Interviewer: The target is the CRISPR type III-B/RAMP module-associated protein Cmr5 from Alphaproteobacteria: MSPRSLDQERARHALDQIRILEQRGTPGKYVSYVKALPAAILANGLGQALATELATQDAAHKKLVEQVTDWLRQAPSSPFSQCMTPKDLLESIFQSDQRAYVWAQAEAIAYIGWLKKLAVAFLDGPASENTKAAGDGG

The starting design is a 66-residue minibinder: MDKFTFDEFIILLEVGKDNEKMLKRLVKIAAKQYKKDKPGFDKFKKVLKKMGLDDMAKIFKKFKKK

This is the structural model for those sequences.
């Protein structure tokens, strides 16, 4: 798969995820958390950053890791295609060899880069569109 | 500032090409981002026309006037 086609797949998945949050309600401080996650991954490594997200037991943090899990499960050539839950992903990352870990970290950063920009553009900016959906989350 | 690159905008236009509401939102975002960047604005408008999105190019020009 070409680099452009892969980035289209990342963007498509991320956009679909952001639109779901827009329509159903954005959990808590999701936008703040997605903005902070790339730096946390670069500073602490993917495994520790995702473990920290899940340790809070917060709906917004959990949603963010679920989105990353879902992308890494389906990303082309992923060694994580069997990881159905955030727990599965975290266990697999901690058991992965260096090659799989480096791939996972680079892929997560690229995908979260799309989530971050789309979250800011669609969830955090002033609404100039029609109604804000009355969502369940929050 | 979390701005989209030109290539990122093109990817989003391709992803959203069958969703007119999404295209209008992307065009509005791009018009705001390129408001003080005439080369970027002109380049983006040209791409919209090349993609057959003439209605979106008209909307894009309208947002610049604001």
């Amino acid at each position: 798969m070409s680099p452009r086609s892969l980035d289209q797949e990342r963007a498509r998945h991320a956009l679909d995820q952001i639109r779901i949050l827009e329509q159903r309600g954005t959990p808590g401080k999701y936008v703040s958390y997605v903005k902070a996650l790339p730096a946390a991954i670069l500073a602490n490594g993917l495994g520790q950053a995702l473990a920290t997200e899940l340790a809070t037991q917060d709906a917004a943090h959990k949603k963010l890791v679920e989105q990353v899990t879902d992308w890494l499960r389906q990303a082309p050539s992923s060694p994580f295609s069997q990881c159905m839950t955030p727990k599965d992903l975290l266990e697999s990352i901690f058991q992965s060899d260096q090659r799989a870990y480096v791939w996972a970290q680079a892929e997560a950063i690229a995908y979260i880069g799309w989530l971050k920009k789309l979250a800011v553009a669609f969830l955090d900016g002033p609404a100039s569109e029609n109604t804000k959906a009355a969502g369940d989350g929050g | 500032m979390d701005k989209f690159t030109f290539d990122e905008f093109i990817i989003l236009l391709e992803v959203g090409k069958d969703n007119e509401k999404m295209l209008k939102r992307l065009v509005k975002i791009a018009a705001k981002q390129y408001k003080k960047d005439k080369p970027g604005f002109d380049k983006f408008k040209k791409v919209l026309k090349k993609m057959g999105l003439d209605d979106m190019a008209k909307i894009f020009k309208k947002f610049k006037k604001k």

Where does it sit?

Designer: Its first two helices and opening loop cover a mostly helical site. Target Trp114, Leu118, Ala121, Phe122 and Leu15 supply nonpolar surface, bordered by charged residues including Arg4, Arg19, Glu22 and Lys117. All structures and changes in binding here are predictions, not measurements. Mutations are always in the binder, and each variant is compared with its parent, the best design so far.

Interviewer: Take Phe4 to Gln, Ile11 to Trp and Met22 to Leu.

Designer: Phe4 rests against target Trp114, Lys117, Leu118 and Ala121; Ile11 against target Asp7, Gln8 and Trp114; Met22 against target Leu15, Arg19 and Phe122. The variant ranks far lower, with no reliable pose. Losing the aromatic ring or crowding position 11 could be responsible.

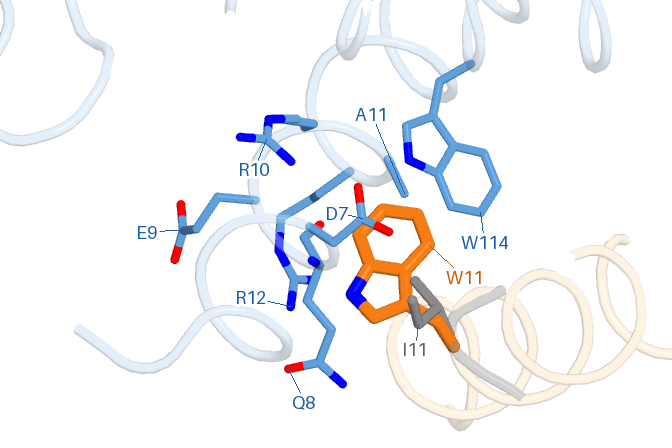
Ile11 to Trp, overlaid on the parent's pose near target Asp7, Gln8 and Trp114, with the old side chain gray, the new orange and target residues blue. In every panel, a dashed line is a polar contact in that particular model; the text goes by what most predictions agree on, which may be fewer bonds.

Interviewer: What about Asp2 to Glu, Phe4 to Met and Lys28 to Met?

Designer: Asp2 forms a salt bridge with target Lys116, Phe4 covers the Trp114 patch, and Lys28 grazes target Ser128. This ranks lower. Glu2 keeps the bridge and Met28 brushes target Pro126, but Met4 holds only Lys117. A flexible chain probably covers the patch less well than a flat ring.

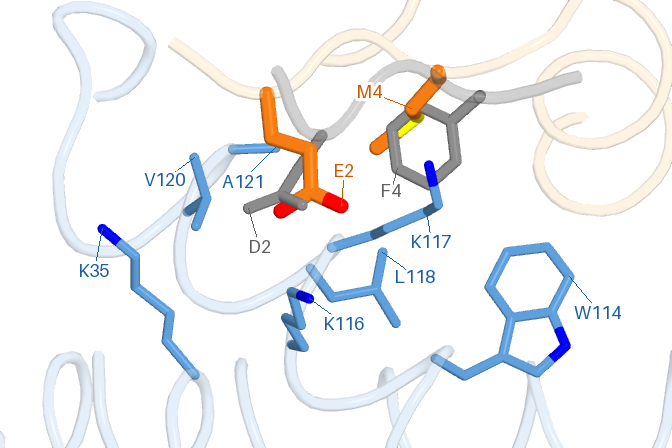
Asp2 to Glu and Phe4 to Met, with target Trp114, Lys116 and Lys117.

Interviewer: And Lys3 to Gln, Phe4 to Ser and Leu26 to Gly?

Designer: Lys3 makes a backbone hydrogen bond with target Lys117, beside Phe4's patch, and Leu26 skims target Phe122. The result ranks far lower and cannot be placed with confidence. Serine may leave the patch bare, while glycine tends to loosen helices.

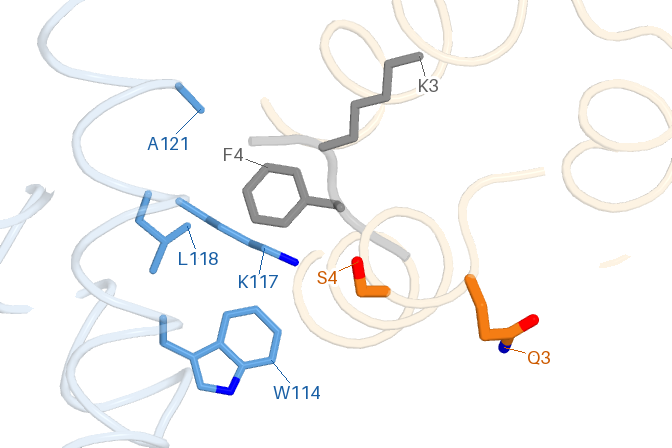
Phe4 to Ser and Lys3 to Gln, overlaid on the parent's pose by target Trp114 and Lys117.

Interviewer: How about Ile10 to Leu, Met22 to Arg and Lys28 to Ile?

Designer: Ile10 and Lys28 just reach target Arg4 and Ser128 respectively, while Met22 lies across target Leu15, Arg19 and Phe122. It ranks far lower. Leu10 and Ile28 make no lasting contact. Arg22 keeps Leu15 and pairs with target Asp16, but leaves Phe122 and brings positive charge near Arg19, probably a poor trade.

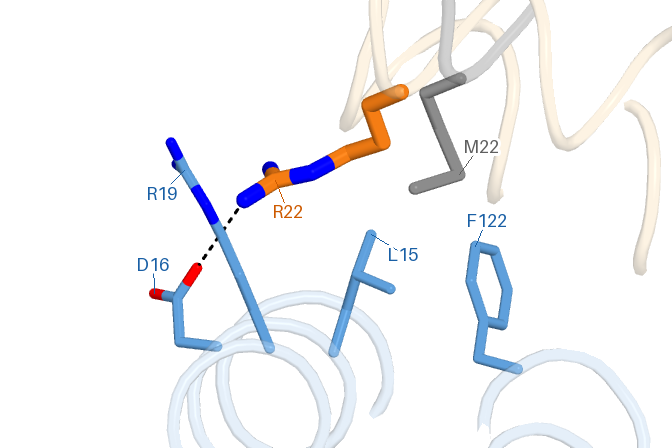
Met22 to Arg, among target Leu15, Asp16, Arg19 and Phe122.

Interviewer: Consider Ile10 to Val, Asn19 to Asp and Met22 to Leu.

Designer: Ile10 grazes target Arg4, loop residue Asn19 grazes target Arg19, and Met22 spans target Leu15, Arg19 and Phe122. This ranks higher and becomes the parent. Val10 still brushes Arg4, Asp19 forms a salt bridge with Arg19, and Leu22 stays against Leu15 and Phe122. Giving the arginine an acidic partner while keeping the nonpolar contact plausibly helps, though no mutation is isolated.

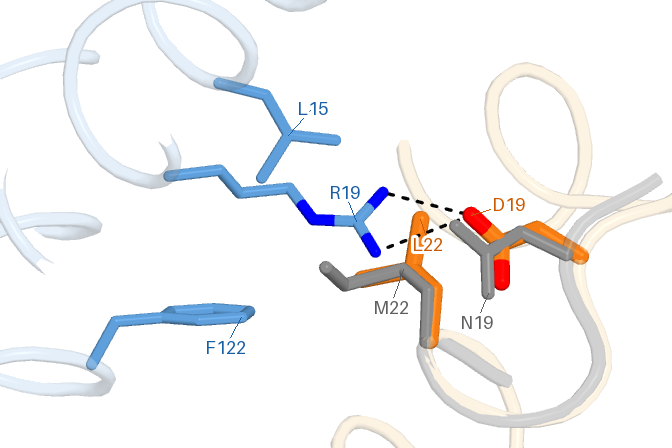
Met22 to Leu and Asn19 to Asp, with target Leu15, Arg19 and Phe122.

Interviewer: What of Asp2 to Asn, Ile11 to Thr and Gly16 to Tyr?

Designer: In this parent Asp2 leans on target Val120, Ile11 meets target Asp7, Gln8 and Trp114, and Gly16 has no stable partner. The variant ranks far lower. Asn2 keeps Val120, and Tyr16 gains contact with target Arg12 and Leu15, with hydrogen bonds to Asp16 and the Arg12 backbone. However, Thr11 loses Asp7, and binder Glu14 loses its salt bridge to target Arg4. The tyrosine may displace the first helix.

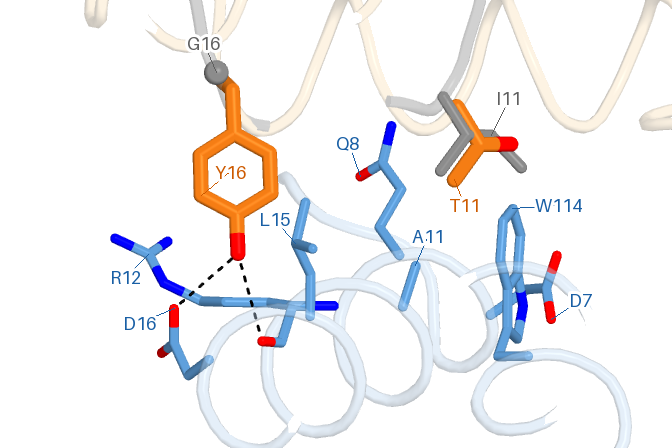
Ile11 to Thr and Gly16 to Tyr, with target Gln8, Arg12, Asp16 and Trp114.

Interviewer: And Ile11 to Trp, Leu12 to Ala and Val15 to Lys?

Designer: Along the first helix, Ile11 and Leu12 share target Trp114, Leu12 also meets target Leu118, and Val15 meets target Arg12. It ranks far lower, without a dependable pose. Tryptophan might clash, alanine leave a gap, and lysine repel Arg12.

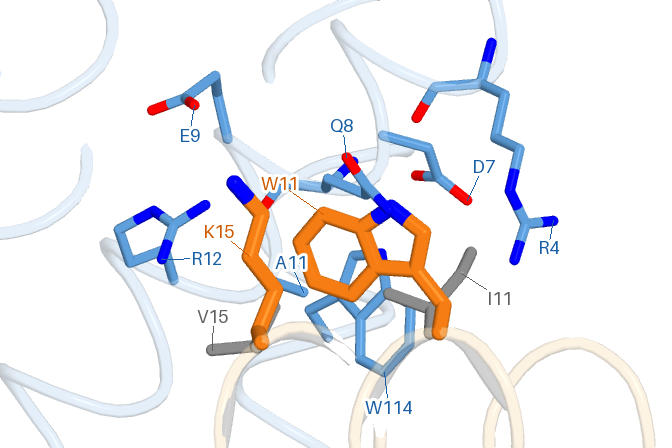
Ile11 to Trp and Val15 to Lys, overlaid on the parent's pose near target Gln8, Arg12 and Trp114.

Interviewer: What about Met1 to Ser, Asp2 to Asn and Leu26 to Ile?

Designer: Met1 brushes target Lys116 and Lys117, Asp2 leans on target Val120, and Leu26 skims target Phe122. The combination ranks higher and is carried forward. Ser1 and Asn2 keep those contacts, while Ile26 has no consistent partner. Binder Arg25 now touches target Ala127 and hydrogen-bonds to its backbone, though it also nears the like-charged target Arg19. The second helix may settle better; the mutated residues' own contacts don't explain the gain.

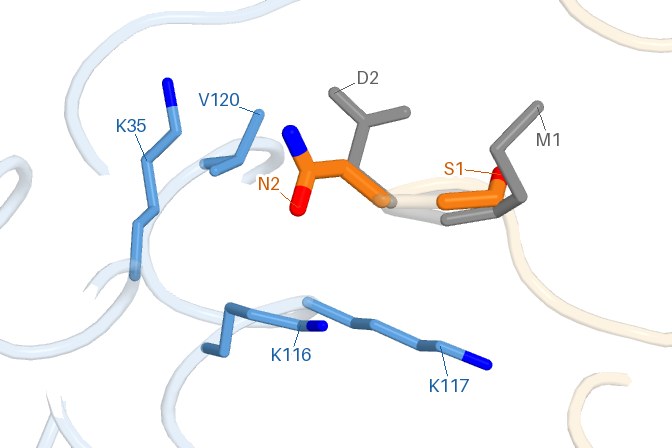
Asp2 to Asn and Met1 to Ser, with target Lys116, Lys117 and Val120.

Interviewer: Take Arg25 to Glu, Ile29 to Lys and Lys32 to Ile.

Designer: On the second helix, Arg25 forms salt bridges with target Glu22 and Glu129, Ile29 contacts target Ala121, Phe122 and Ala127, and Lys32 rests on target Pro126. This ranks far lower. Glu25 keeps only Phe122. Lys29 gains a hydrogen bond to the Ala121 backbone but loses Ala127, and both Ile32 and binder Lys28 lose Pro126. Reversing the charge beside the target's glutamates probably contributes.

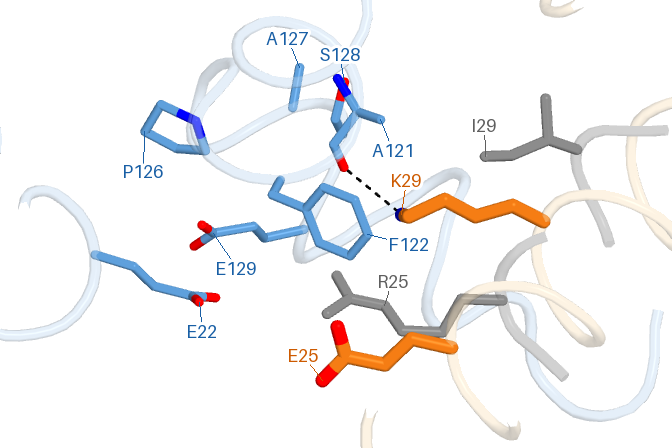
Arg25 to Glu and Ile29 to Lys, with target Glu22, Phe122 and Glu129.

Interviewer: How do Phe4 to Leu, Glu8 to Leu and Glu14 to Asp fare?

Designer: Phe4 and Glu8 both touch target Trp114, Glu8 pairs with target Lys117, and Glu14 pairs with target Arg4 and hydrogen-bonds to target Gln8. The variant ranks far lower, its pose uncertain. Leucine cannot form a salt bridge, and aspartate may be too short.

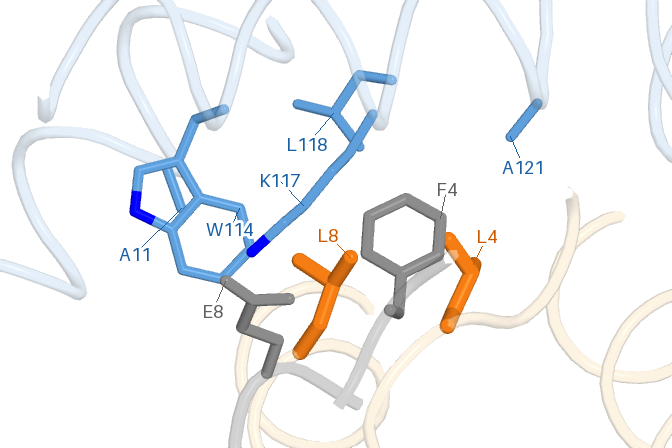
Phe4 to Leu and Glu8 to Leu, with target Trp114, Lys117 and Leu118.

Interviewer: And Ser1 to Thr, Phe4 to Tyr and Glu14 to Tyr?

Designer: Ser1 grazes target Lys116 and Lys117, Phe4 reaches target Leu118 and Ala121 beside Trp114, and Glu14 holds target Arg4 and Gln8. It ranks far lower. Thr1 drifts off, and Tyr14 merely rests on Gln8. Tyr4 and binder Asn2 hydrogen-bond to the Lys117 backbone, but Tyr4 loses Leu118 and Ala121, and binder Leu12 also loses Leu118. The added hydroxyl may pull the ring off the nonpolar patch.

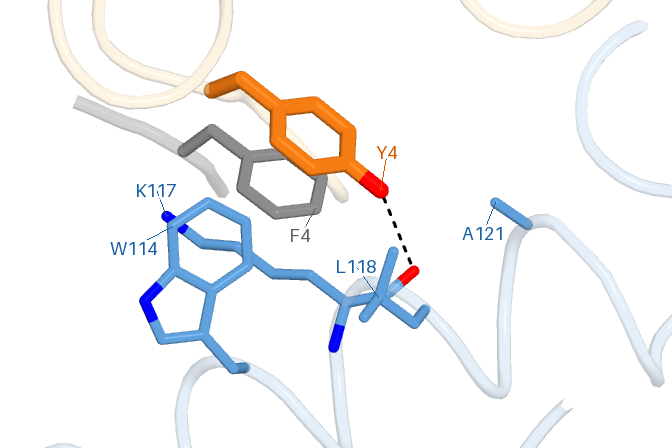
Phe4 to Tyr, with target Trp114, Lys117, Leu118 and Ala121.

Interviewer: What about Phe4 to Trp, Leu12 to Tyr and Arg25 to Trp?

Designer: Phe4 and Leu12 share target Trp114 and Leu118, and Arg25 links target Glu22 and Glu129. These changes rank far lower, and no trustworthy pose emerges. Larger rings may not fit, and tryptophan cannot replace arginine's charge.

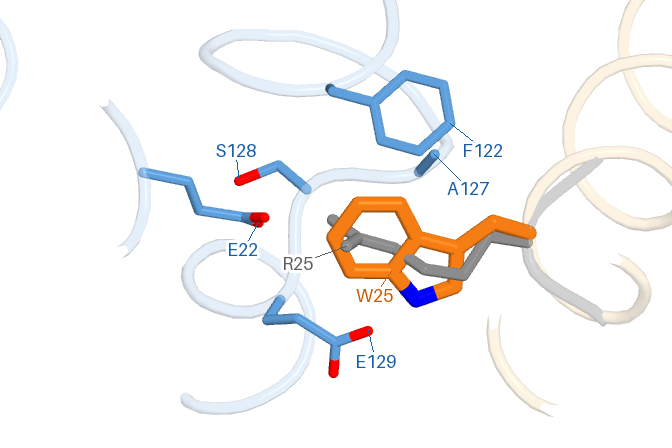
Arg25 to Trp, overlaid on the parent's pose near target Glu22, Phe122 and Glu129.

Interviewer: Consider Phe4 to Leu, Glu8 to Pro and Ile29 to Leu.

Designer: Phe4 and Glu8 contact target Trp114 and Lys117, and Ile29 sits by target Ala121, Phe122 and Ala127. The result ranks far lower, with its placement unresolved. Proline removes the charge and may distort the first helix.

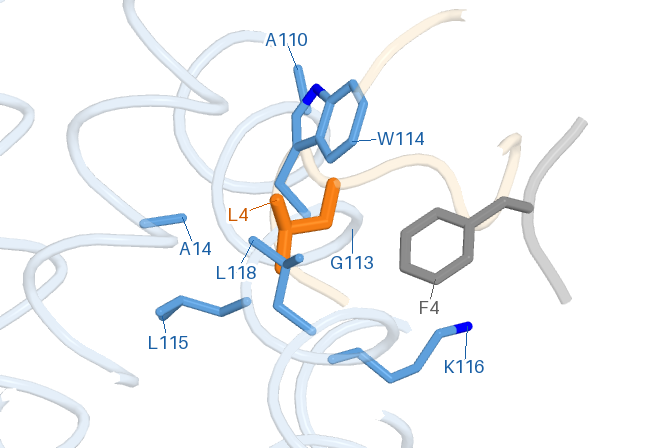
Phe4 to Leu, overlaid on the parent's pose near target Trp114 and Leu118.

Interviewer: And Phe4 to Tyr, Glu8 to Tyr and Leu22 to Lys?

Designer: Phe4 covers target Trp114, Glu8 pairs with target Lys117, and Leu22 joins target Leu15 and Phe122. This ranks far lower and lacks a convincing pose. Losing the salt bridge and charging a nonpolar contact could both matter.

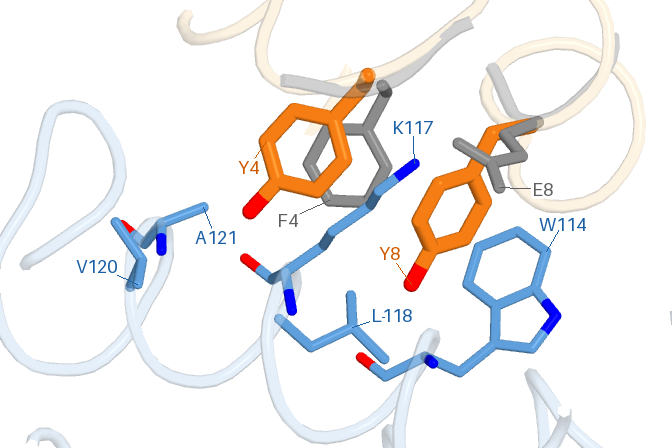
Glu8 to Tyr and Phe4 to Tyr, overlaid on the parent's pose by target Trp114 and Lys117.

Interviewer: What of Lys3 to Trp, Thr5 to Gln and Glu14 to Asp?

Designer: Lys3 has its backbone hydrogen bond with target Lys117, which Thr5 brushes, and Glu14 holds target Arg4 and Gln8. It ranks far lower. Trp3 trades that bond for contact with target Ala121 and Pro126, and Gln5 has no regular partner. Binder Asn2 loses target Val120, and binder Ile29 loses Ala121. Asp14 only grazes target Gln8 and Arg12, suggesting the Arg4 bridge needs glutamate's length.

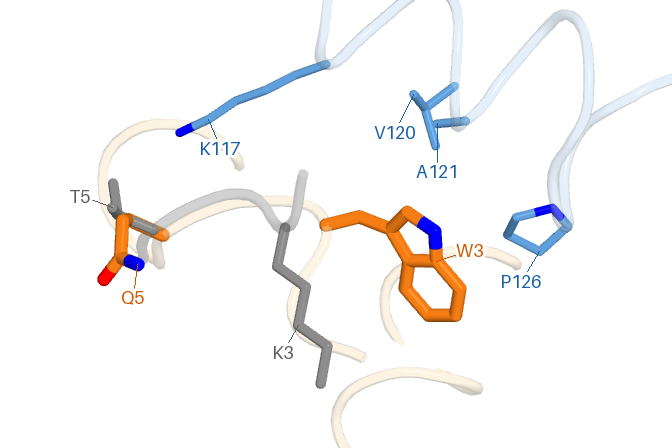
Lys3 to Trp and Thr5 to Gln, with target Lys117, Ala121 and Pro126.

Interviewer: How about Glu14 to Ile, Leu22 to Lys and Arg25 to Val?

Designer: Glu14 pairs with target Arg4, Leu22 touches target Leu15 and Phe122, and Arg25 pairs with target Glu22 and Glu129. The variant ranks far lower. Ile14 rests on target Gln8, Val25 on target Phe122 and Thr131, and binder Lys28 loses target Pro126. Lys22 gives up Phe122 and bridges to target Asp16, which probably cannot offset the lost salt bridges.

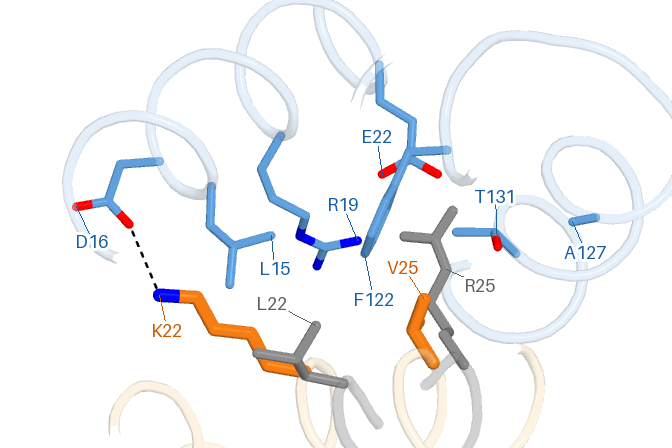
Arg25 to Val and Leu22 to Lys, with target Asp16, Glu22 and Phe122.

Interviewer: And Asn2 to Trp, Lys3 to Tyr and Glu8 to Tyr?

Designer: Asn2 leans on target Val120, while Lys3 and Glu8 hold target Lys117. This ranks far lower, with no credible pose. The rings may crowd this edge while depriving Lys117 of its acidic partner.

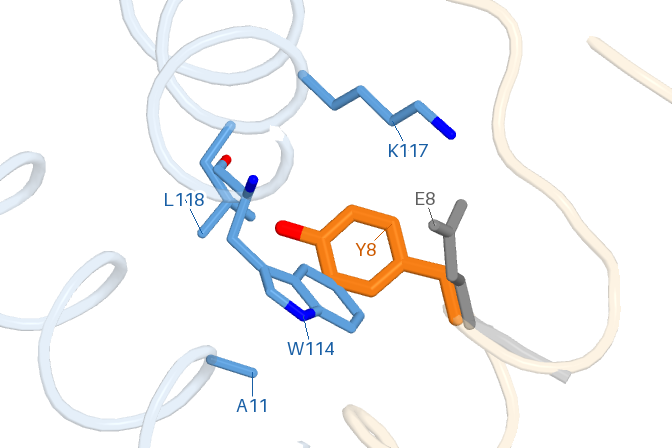
Glu8 to Tyr, overlaid on the parent's pose near target Trp114 and Lys117.

Interviewer: Which design comes out best overall?

Designer: The one carrying Met1 to Ser, Asp2 to Asn, Ile10 to Val, Asn19 to Asp, Met22 to Leu and Leu26 to Ile. It ranks far higher than the start, with a confidently predicted interface: SNKFTFDEFVILLEVGKDDEKLLKRIVKIAAKQYKKDKPGFDKFKKVLKKMGLDDMAKIFKKFKKK

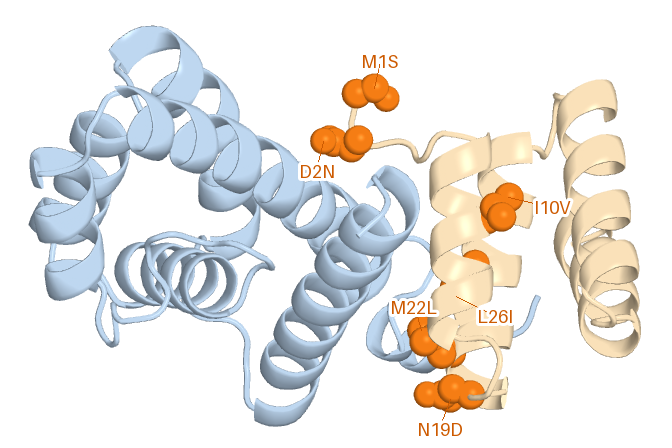
The final complex, with the target pale blue, the binder pale orange and side chains that differ from the start as orange spheres.

Interviewer: What does this target want from a binder?

Designer: The predictions favor a closely fitted nonpolar center. Binder Phe4, Ile11 and Leu12 gather around target Trp114 and Leu118, while Leu22 and Ile29 cover target Phe122. Every variant replacing Phe4 ranks lower, although each carries other mutations too.

Around that center, they favor matched charges: binder Glu8 for target Lys117, Glu14 for target Arg4, Asp19 for target Arg19, and Arg25 for target Glu22 and Glu129. Binder Lys28 and Lys32 add contact at target Pro126, and modest changes are tolerated at positions 1, 2, 10 and 26.

They argue against larger rings at 4, 11 or 12, positive charge at 22, shortening or neutralizing Glu14, and removing the charge at 8 or 25. New contacts elsewhere do not appear to make up for losing these.